# Side-chain chemistry at a nanobody interface with a Pontibacter putative endonuclease

This site on a putative endonuclease from Pontibacter poses a mixed chemical problem. Aromatic rings and prolines lie among charged side chains and exposed backbone groups, so a binder must cover nonpolar surface while leaving polar groups with partners or access to water. The binder here is a nanobody, numbered sequentially along its chain. All structures and outcomes are computed predictions, with no laboratory measurement behind them.

Target sequence: MQPNQHANHFYVYILGDQSQPQLSIGISENLLQQMAGNGSQSGQFKLVYYEHYDLEEVARVREYRIKSAAPEDHFRLVESMNPNWLDLTDTLS

Starting nanobody: QLQLVESGGGLVQAGGSMRLSCAASRNILSYSMGWHRQAPGKQRELVAKIRVTSTDYADSVKGRFTISRDNTKNTVYLQMNSLKVEDTAVYYCAARAYLTGETYWGQGTQVTVSS

Predicted structure:
Amino acid sequence: MQPNQHANHFYVYILGDQSQPQLSIGISENLLQQMAGNGSQSGQFKLVYYEHYDLEEVARVREYRIKSAAPEDHFRLVESMNPNWLDLTDTLS
Amino acid sequence: QLQLVESGGGLVQAGGSMRLSCAASRNILSYSMGWHRQAPGKQRELVAKIRVTSTDYADSVKGRFTISRDNTKNTVYLQMNSLKVEDTAVYYCAARAYLTGETYWGQGTQVTVSS
């Protein structure tokens, strides 16, 4: 038995709500499963940004810093790495 | 649904300046905002666009026109300097939603540059 095989995957992500032009920031240990089980399959939510971390404490600090920034900075962050606003769900597998 | 209303057009002499405004009915952070123009008998062309991180201009207006925005007023501006007769056109504000790709247009404002 291999201990802690899932403990090394902490994603800080940004979702776009396609029904309302808003961004939401979150953290997930299994972003692929989350996107498969949520509104992304219905086309409501679009994964527009994510960062992967090996340590939960690092990911949580990063999530806090992003959430504390102004909404304009969320759009700047997305455009810095995803200027075409593509749905990144397929990059997770 | 996003509504866009242009204002500021009119008559100006060549070499003069004019500022157009485009008021949006909602927050504009989620949109690439831009100005297009259409002269009589010509196709509509992009003049300038503005994103959160960048601006882009048609070659014919570089150095003379400046696009800007005020997110607190949901308004986009086009400052037009050193105007030429060939700048005469109806100017349209446009917005393209980043998340869906859908485009919204204003009704247009006439700019007439006289010699």

Each variant is made from and compared with the incumbent, the best design so far.

## 1. L99F

Binder Leu99, in CDR3, rests against target Gly16, Pro21 and Trp85, and its backbone hydrogen-bonds to target Lys46. The variant is a poorer predicted binder and is dropped. Phe99 additionally reaches target Gln18, Gln22 and Leu23, but the Lys46 bond shifts to binder Tyr98, and binder Ser30 loses its hydrogen bond to the Pro21 backbone. The ring may fit only by displacing the loops.

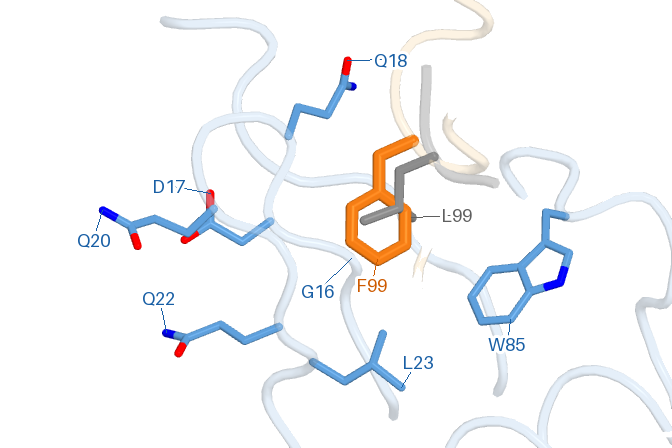
L99F, with the old side chain in gray, the new one in orange, and target residues including Gly16, Gln18 and Trp85 in blue. The close-ups each come from a single predicted structure, whose polar contacts are dashed; the text counts only contacts that most of the models share.

## 2. T100L

Binder Thr100, in CDR3, only grazes target Gln18. Leucine is disfavored by the calculation, so threonine stays. Leu100 makes fuller contact with Gln18, while binder Ser30 again loses its hydrogen bond. A larger hydrocarbon probably gains little against a polar amide.

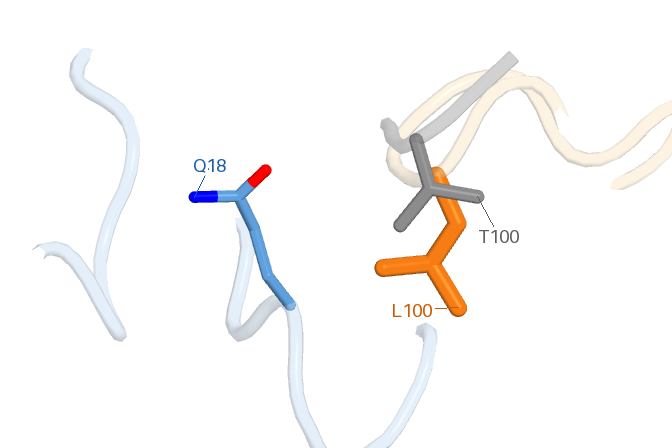
T100L beside target Gln18.

## 3. L29G + T53L

Binder Leu29, in CDR1, touches target Pro71, Glu72 and Phe75. Binder Thr53, in CDR2, meets target Arg76 and hydrogen-bonds to target Glu79 through both backbone and side chain. The pair is predicted to destabilize the complex greatly and is discarded. No reliable binding geometry emerges. Glycine removes nonpolar packing and leucine removes a hydroxyl, and either loss could be responsible.

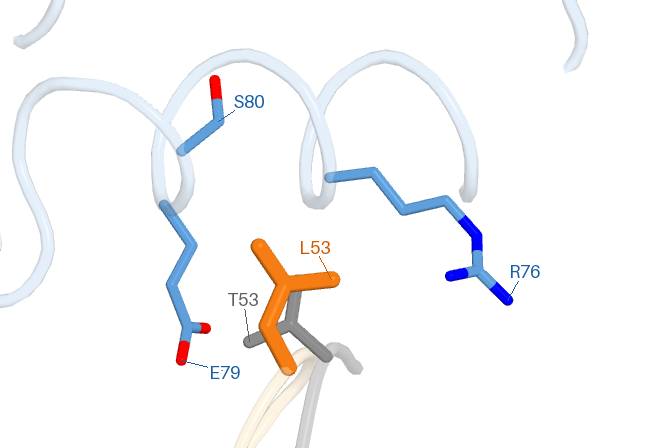
T53L near target Arg76, Glu79 and Ser80.

## 4. Y98F

Binder Tyr98, in CDR3, lies against target Phe75 and Trp85 and hydrogen-bonds to target Glu79. The variant is a better predicted binder and becomes the incumbent. Phe98 keeps both aromatic contacts, and Glu79 now bonds to the backbone of binder Val52 and Ser54. Binder Arg51 trades its Glu79 salt bridge for a hydrogen bond to target Asn84, while binder Ser30 loses its bond. Removing the hydroxyl plausibly frees the carboxylate to engage the CDR2 backbone.

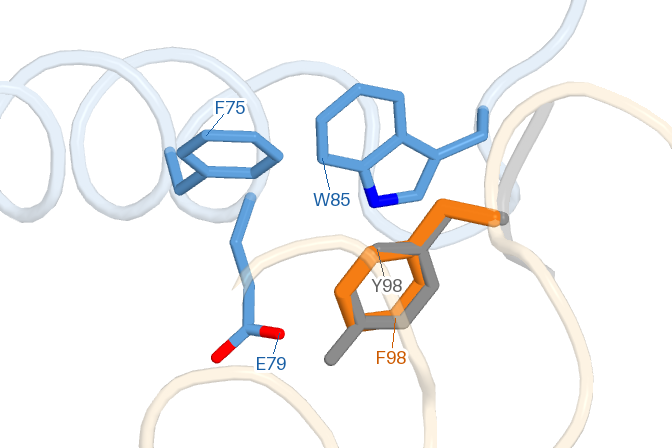
Y98F among target Phe75, Glu79 and Trp85.

## 5. R51V + V52R

In CDR2, binder Arg51 hydrogen-bonds to the target at Asn84 and the Pro83 backbone. Binder Val52 sits against target Phe75, Arg76 and Glu79. The calculation strongly disfavors the pair, and the incumbent stands. The nanobody cannot be placed with confidence. Valine cannot make arginine's side-chain bonds, and the new arginine brings bulk and positive charge near Arg76, so both may contribute.

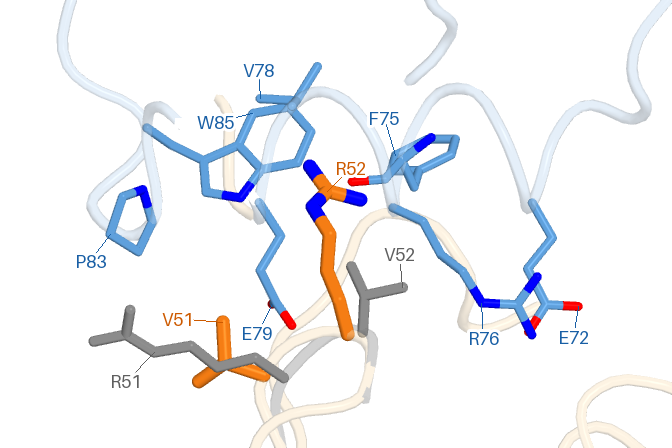
R51V + V52R laid onto the earlier design's pose, near target Phe75, Arg76, Glu79 and Pro83.

## 6. R51K

Binder Arg51, the partner of target Pro83 and Asn84, now changes alone. Predicted binding is about the same, and arginine is retained. Lys51 keeps the Pro83 backbone bond and touches target Glu79, but loses the Asn84 bond. A long, positively charged hydrogen-bond donor appears sufficient.

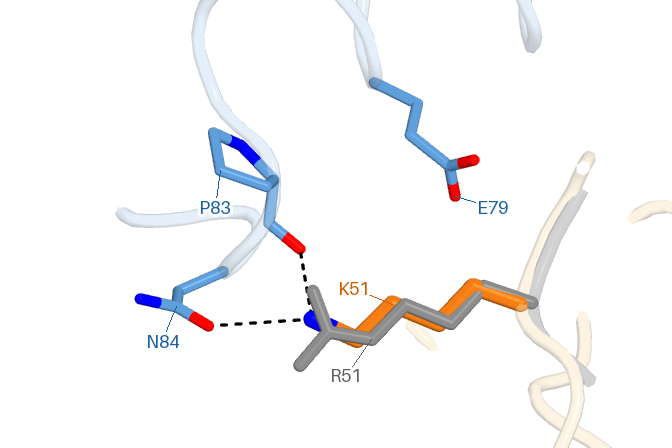
R51K with target Glu79, Pro83 and Asn84.

## 7. L29F + V52I

Binder Leu29 and Val52 both contact the target's helical segment around Phe75. Enlarging them gives a much poorer predicted binder, which is set aside. Each keeps its partners, but binder Ser54 loses its bond to target Glu79, and binder Arg51 leaves target Asn84 for a Glu79 salt bridge. Extra bulk at either position may disturb the seating of CDR2.

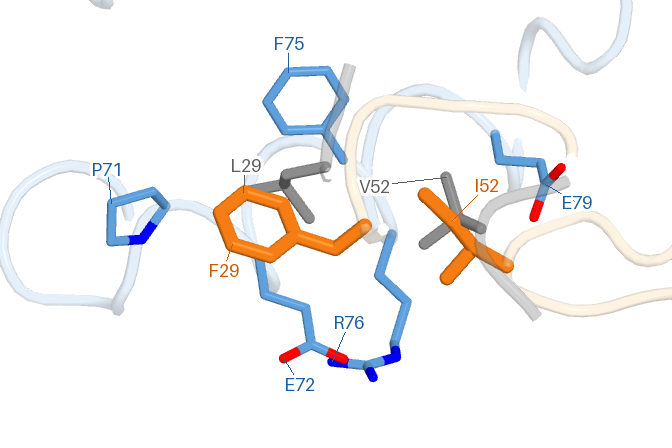
L29F + V52I against target Pro71, Glu72, Phe75, Arg76 and Glu79.

## 8. S30L

Binder Ser30, in CDR1, touches only target Phe75 in the incumbent. Leucine is predicted to destabilize the complex substantially and is not kept. Leu30 adds target Pro21, Gln22 and Leu23, and binder framework residue Asn71 bonds to target Glu72. However, binder Val52 loses its hold on target Glu79, and binder Arg51 switches from target Asn84 to Glu79. These CDR2 changes may outweigh the added packing.

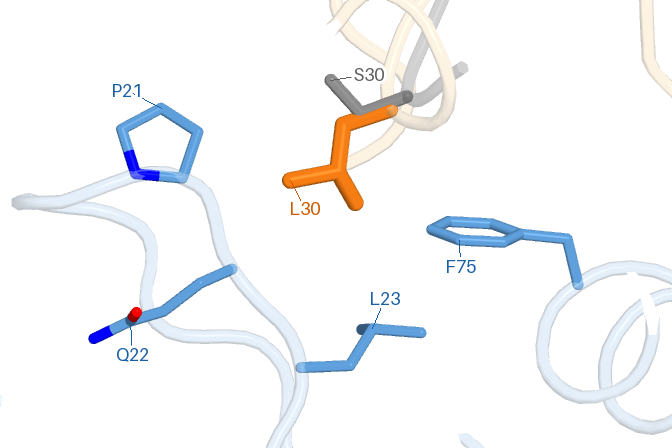
S30L facing target Pro21, Gln22, Leu23 and Phe75.

## 9. V52K

Binder Val52 nestles against target Phe75, Arg76 and Glu79. Lysine is strongly disfavored by the calculation, so valine remains. No dependable complex is modelled. A long cation probably suits this partly nonpolar spot beside Arg76 poorly, consistent with the variant containing V52R.

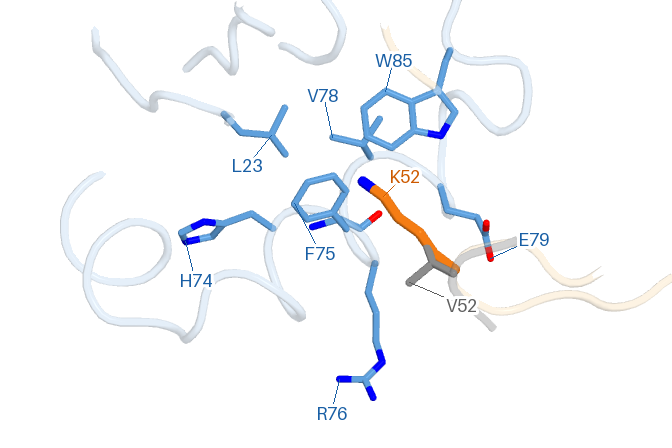
V52K laid onto the earlier design's pose, among target Phe75, Arg76, Glu79 and Trp85.

## 10. L99H

In the incumbent, binder Leu99 contacts target Gly16 and Trp85 and bonds through its backbone to target Lys46. The variant is a far poorer predicted binder and is rejected. Its placement is too uncertain to assign contacts. Together with L99F, this suggests that rings suit the position poorly, especially a polar one.

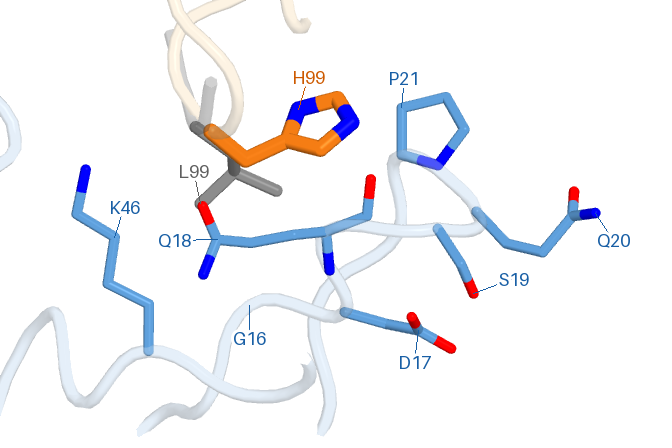
L99H laid onto the earlier design's pose, near target Gly16, Gln18, Pro21 and Lys46.

## 11. V52L + S54P

Binder Val52 and Ser54, in CDR2, both make backbone hydrogen bonds to target Glu79. The pair is predicted to destabilize the complex severely, leaving the incumbent in place. Leu52 still meets target Phe75 and Arg76, but Pro54 only brushes Glu79, and binder positions 52 to 54 all lose their backbone bonds to it. Proline lacks an amide hydrogen, a likely cause, although the larger leucine may share the blame.

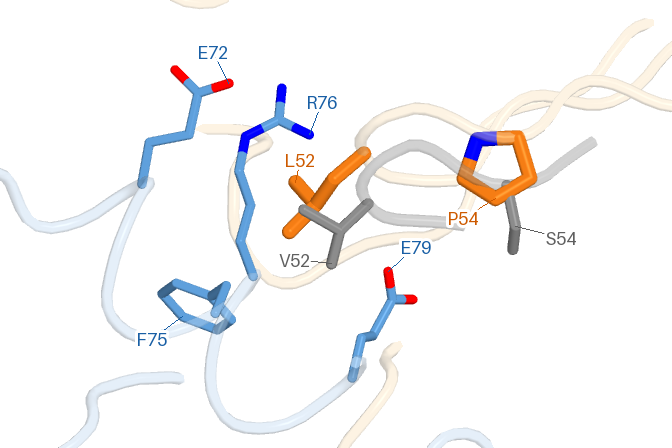
V52L + S54P beside target Phe75, Arg76 and Glu79.

## 12. S54L + L99I

Binder Ser54 offers its backbone to target Glu79, while binder Leu99 lies against target Gly16 and Trp85. The calculation favors the pair, and both mutations enter the incumbent. Leu54 leans on Glu79 in place of the backbone bond. Ile99 contacts target Gly16, Gln18 and Pro21 and keeps the bond to target Lys46. Better aliphatic packing may explain the gain, but neither mutation is tested alone.

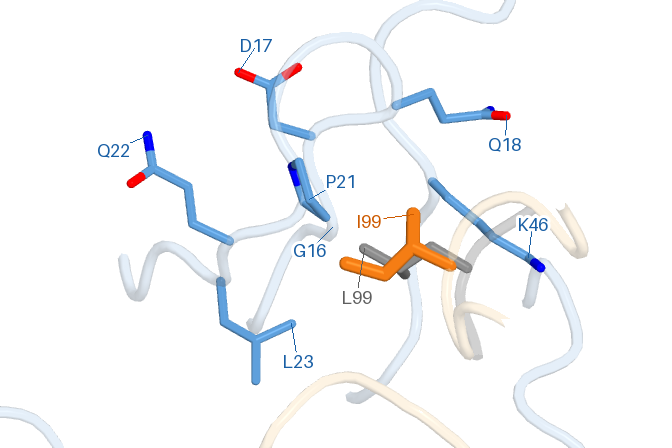
L99I with target Gly16, Gln18, Pro21 and Lys46.

## 13. L29G + Y31R

In CDR1, binder Leu29 covers target Pro71, Glu72 and Phe75, whereas binder Tyr31 has no persistent target contact. The result is a much poorer predicted binder, and neither mutation is kept. No trustworthy pose results. Both variants containing L29G fare badly, hinting that the leucine matters, though each carries a second mutation.

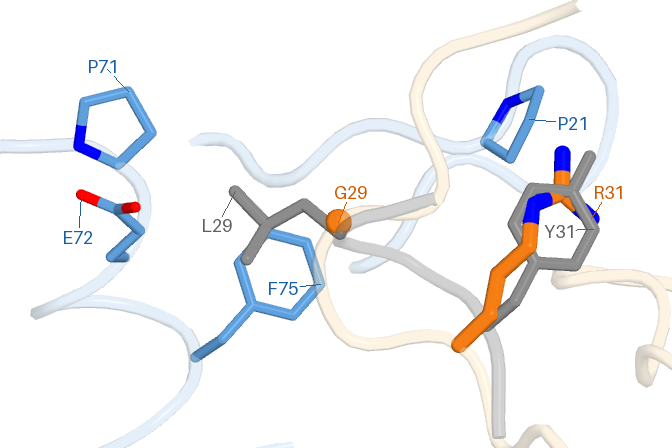
L29G + Y31R laid onto the earlier design's pose, near target Pro21, Pro71, Glu72 and Phe75.

## 14. R51I

Binder Arg51 still bonds to the target loop at Pro83 and Asn84. Isoleucine is disfavored by the calculation and is not adopted. Ile51 touches target Glu79 but makes neither loop bond. New backbone bonds from binder Leu54 and Phe98 apparently do not make up for the missing donor.

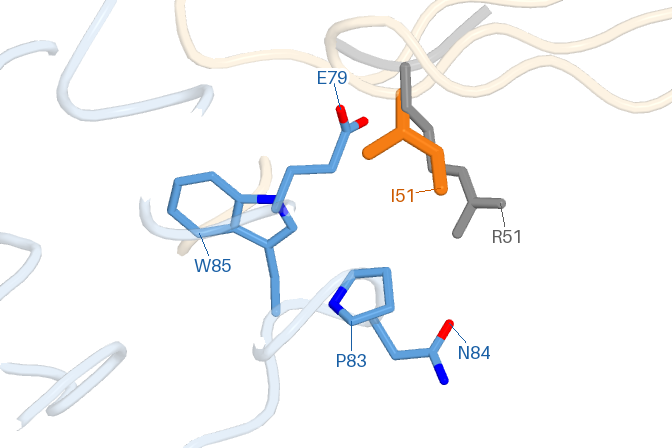
R51I near target Glu79, Pro83, Asn84 and Trp85.

## 15. R51M

Methionine replaces binder Arg51 opposite its partners, target Pro83 and Asn84. The mutation is predicted to destabilize the complex greatly, so arginine stays. The binding mode is unresolved. The result suggests that length cannot substitute for charge and hydrogen bonding, but why methionine fares worse than isoleucine is unexplained.

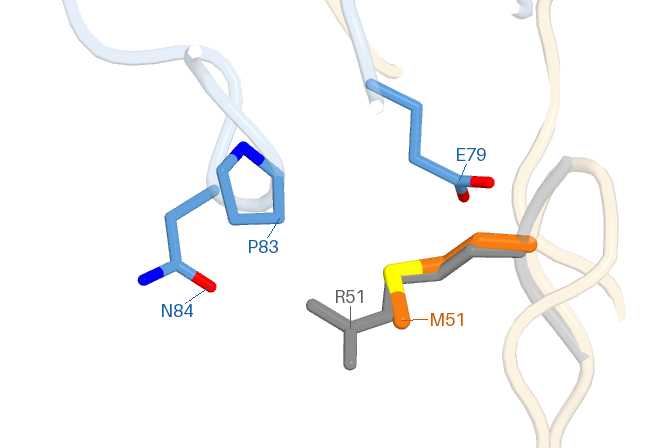
R51M laid onto the earlier design's pose, beside target Glu79, Pro83 and Asn84.

## 16. S30W

Binder Ser30 contacts target Phe75 alone. Tryptophan is predicted to stabilize the complex and is carried forward. Trp30 spans target Pro21, Gln22, Leu23 and Phe75. Binder Asn71 gains a bond to target Glu72, while binder Ile99 loses contact with Pro21. Leucine reaches the same residues in variant 8, so these partners alone do not explain the gain. The flat indole may fit without disturbing CDR2, although the background also differs at binder positions 54 and 99.

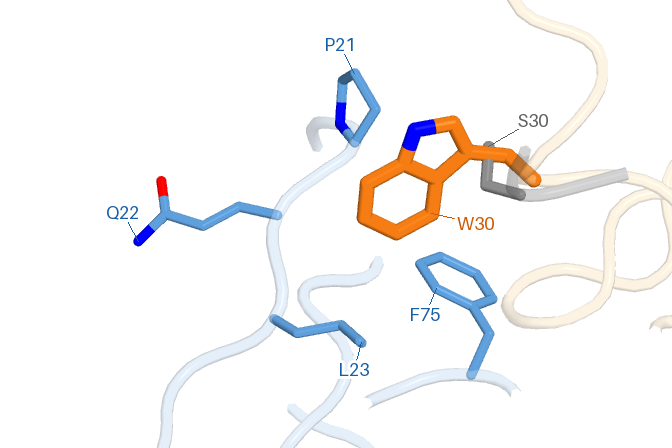
S30W facing target Pro21, Gln22, Leu23 and Phe75.

## The resulting design and what the target wants

The best design carries S30W + S54L + Y98F + L99I. It is a far better predicted binder than the start, with a confidently modelled interface.

Final sequence: QLQLVESGGGLVQAGGSMRLSCAASRNILWYSMGWHRQAPGKQRELVAKIRVTLTDYADSVKGRFTISRDNTKNTVYLQMNSLKVEDTAVYYCAARAFITGETYWGQGTQVTVSS

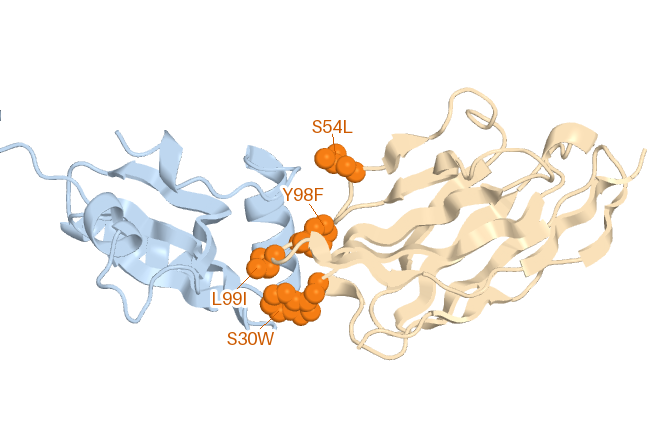
The whole final complex, with the target in pale blue, the binder in pale orange, and side chains that differ from the start as orange spheres.

The predictions favor nonpolar cover for target Phe75 and Trp85, supplied by binder Leu29, Trp30, a compact Val52, a hydroxyl-free Phe98 and a branched aliphatic residue at 99. Around this patch, they favor hydrogen bonds from the CDR2 backbone and binder Thr53 to target Glu79, and arginine or lysine at binder position 51 to reach the target Pro83 backbone. Binder Leu54 and Ile99 are supported only as a pair.

On the binder, the predictions argue against nonpolar residues at 51, a long cation at 52, phenylalanine or histidine at 99, and leucine at 30 or 100. Glycine or phenylalanine at 29, larger aliphatics at 52, leucine at 53 and proline at 54 are suspect, but appear only in double mutants. Added packing is not reliably favored, and seems most useful when the bonds from binder Val52 and Thr53 to target Glu79 survive.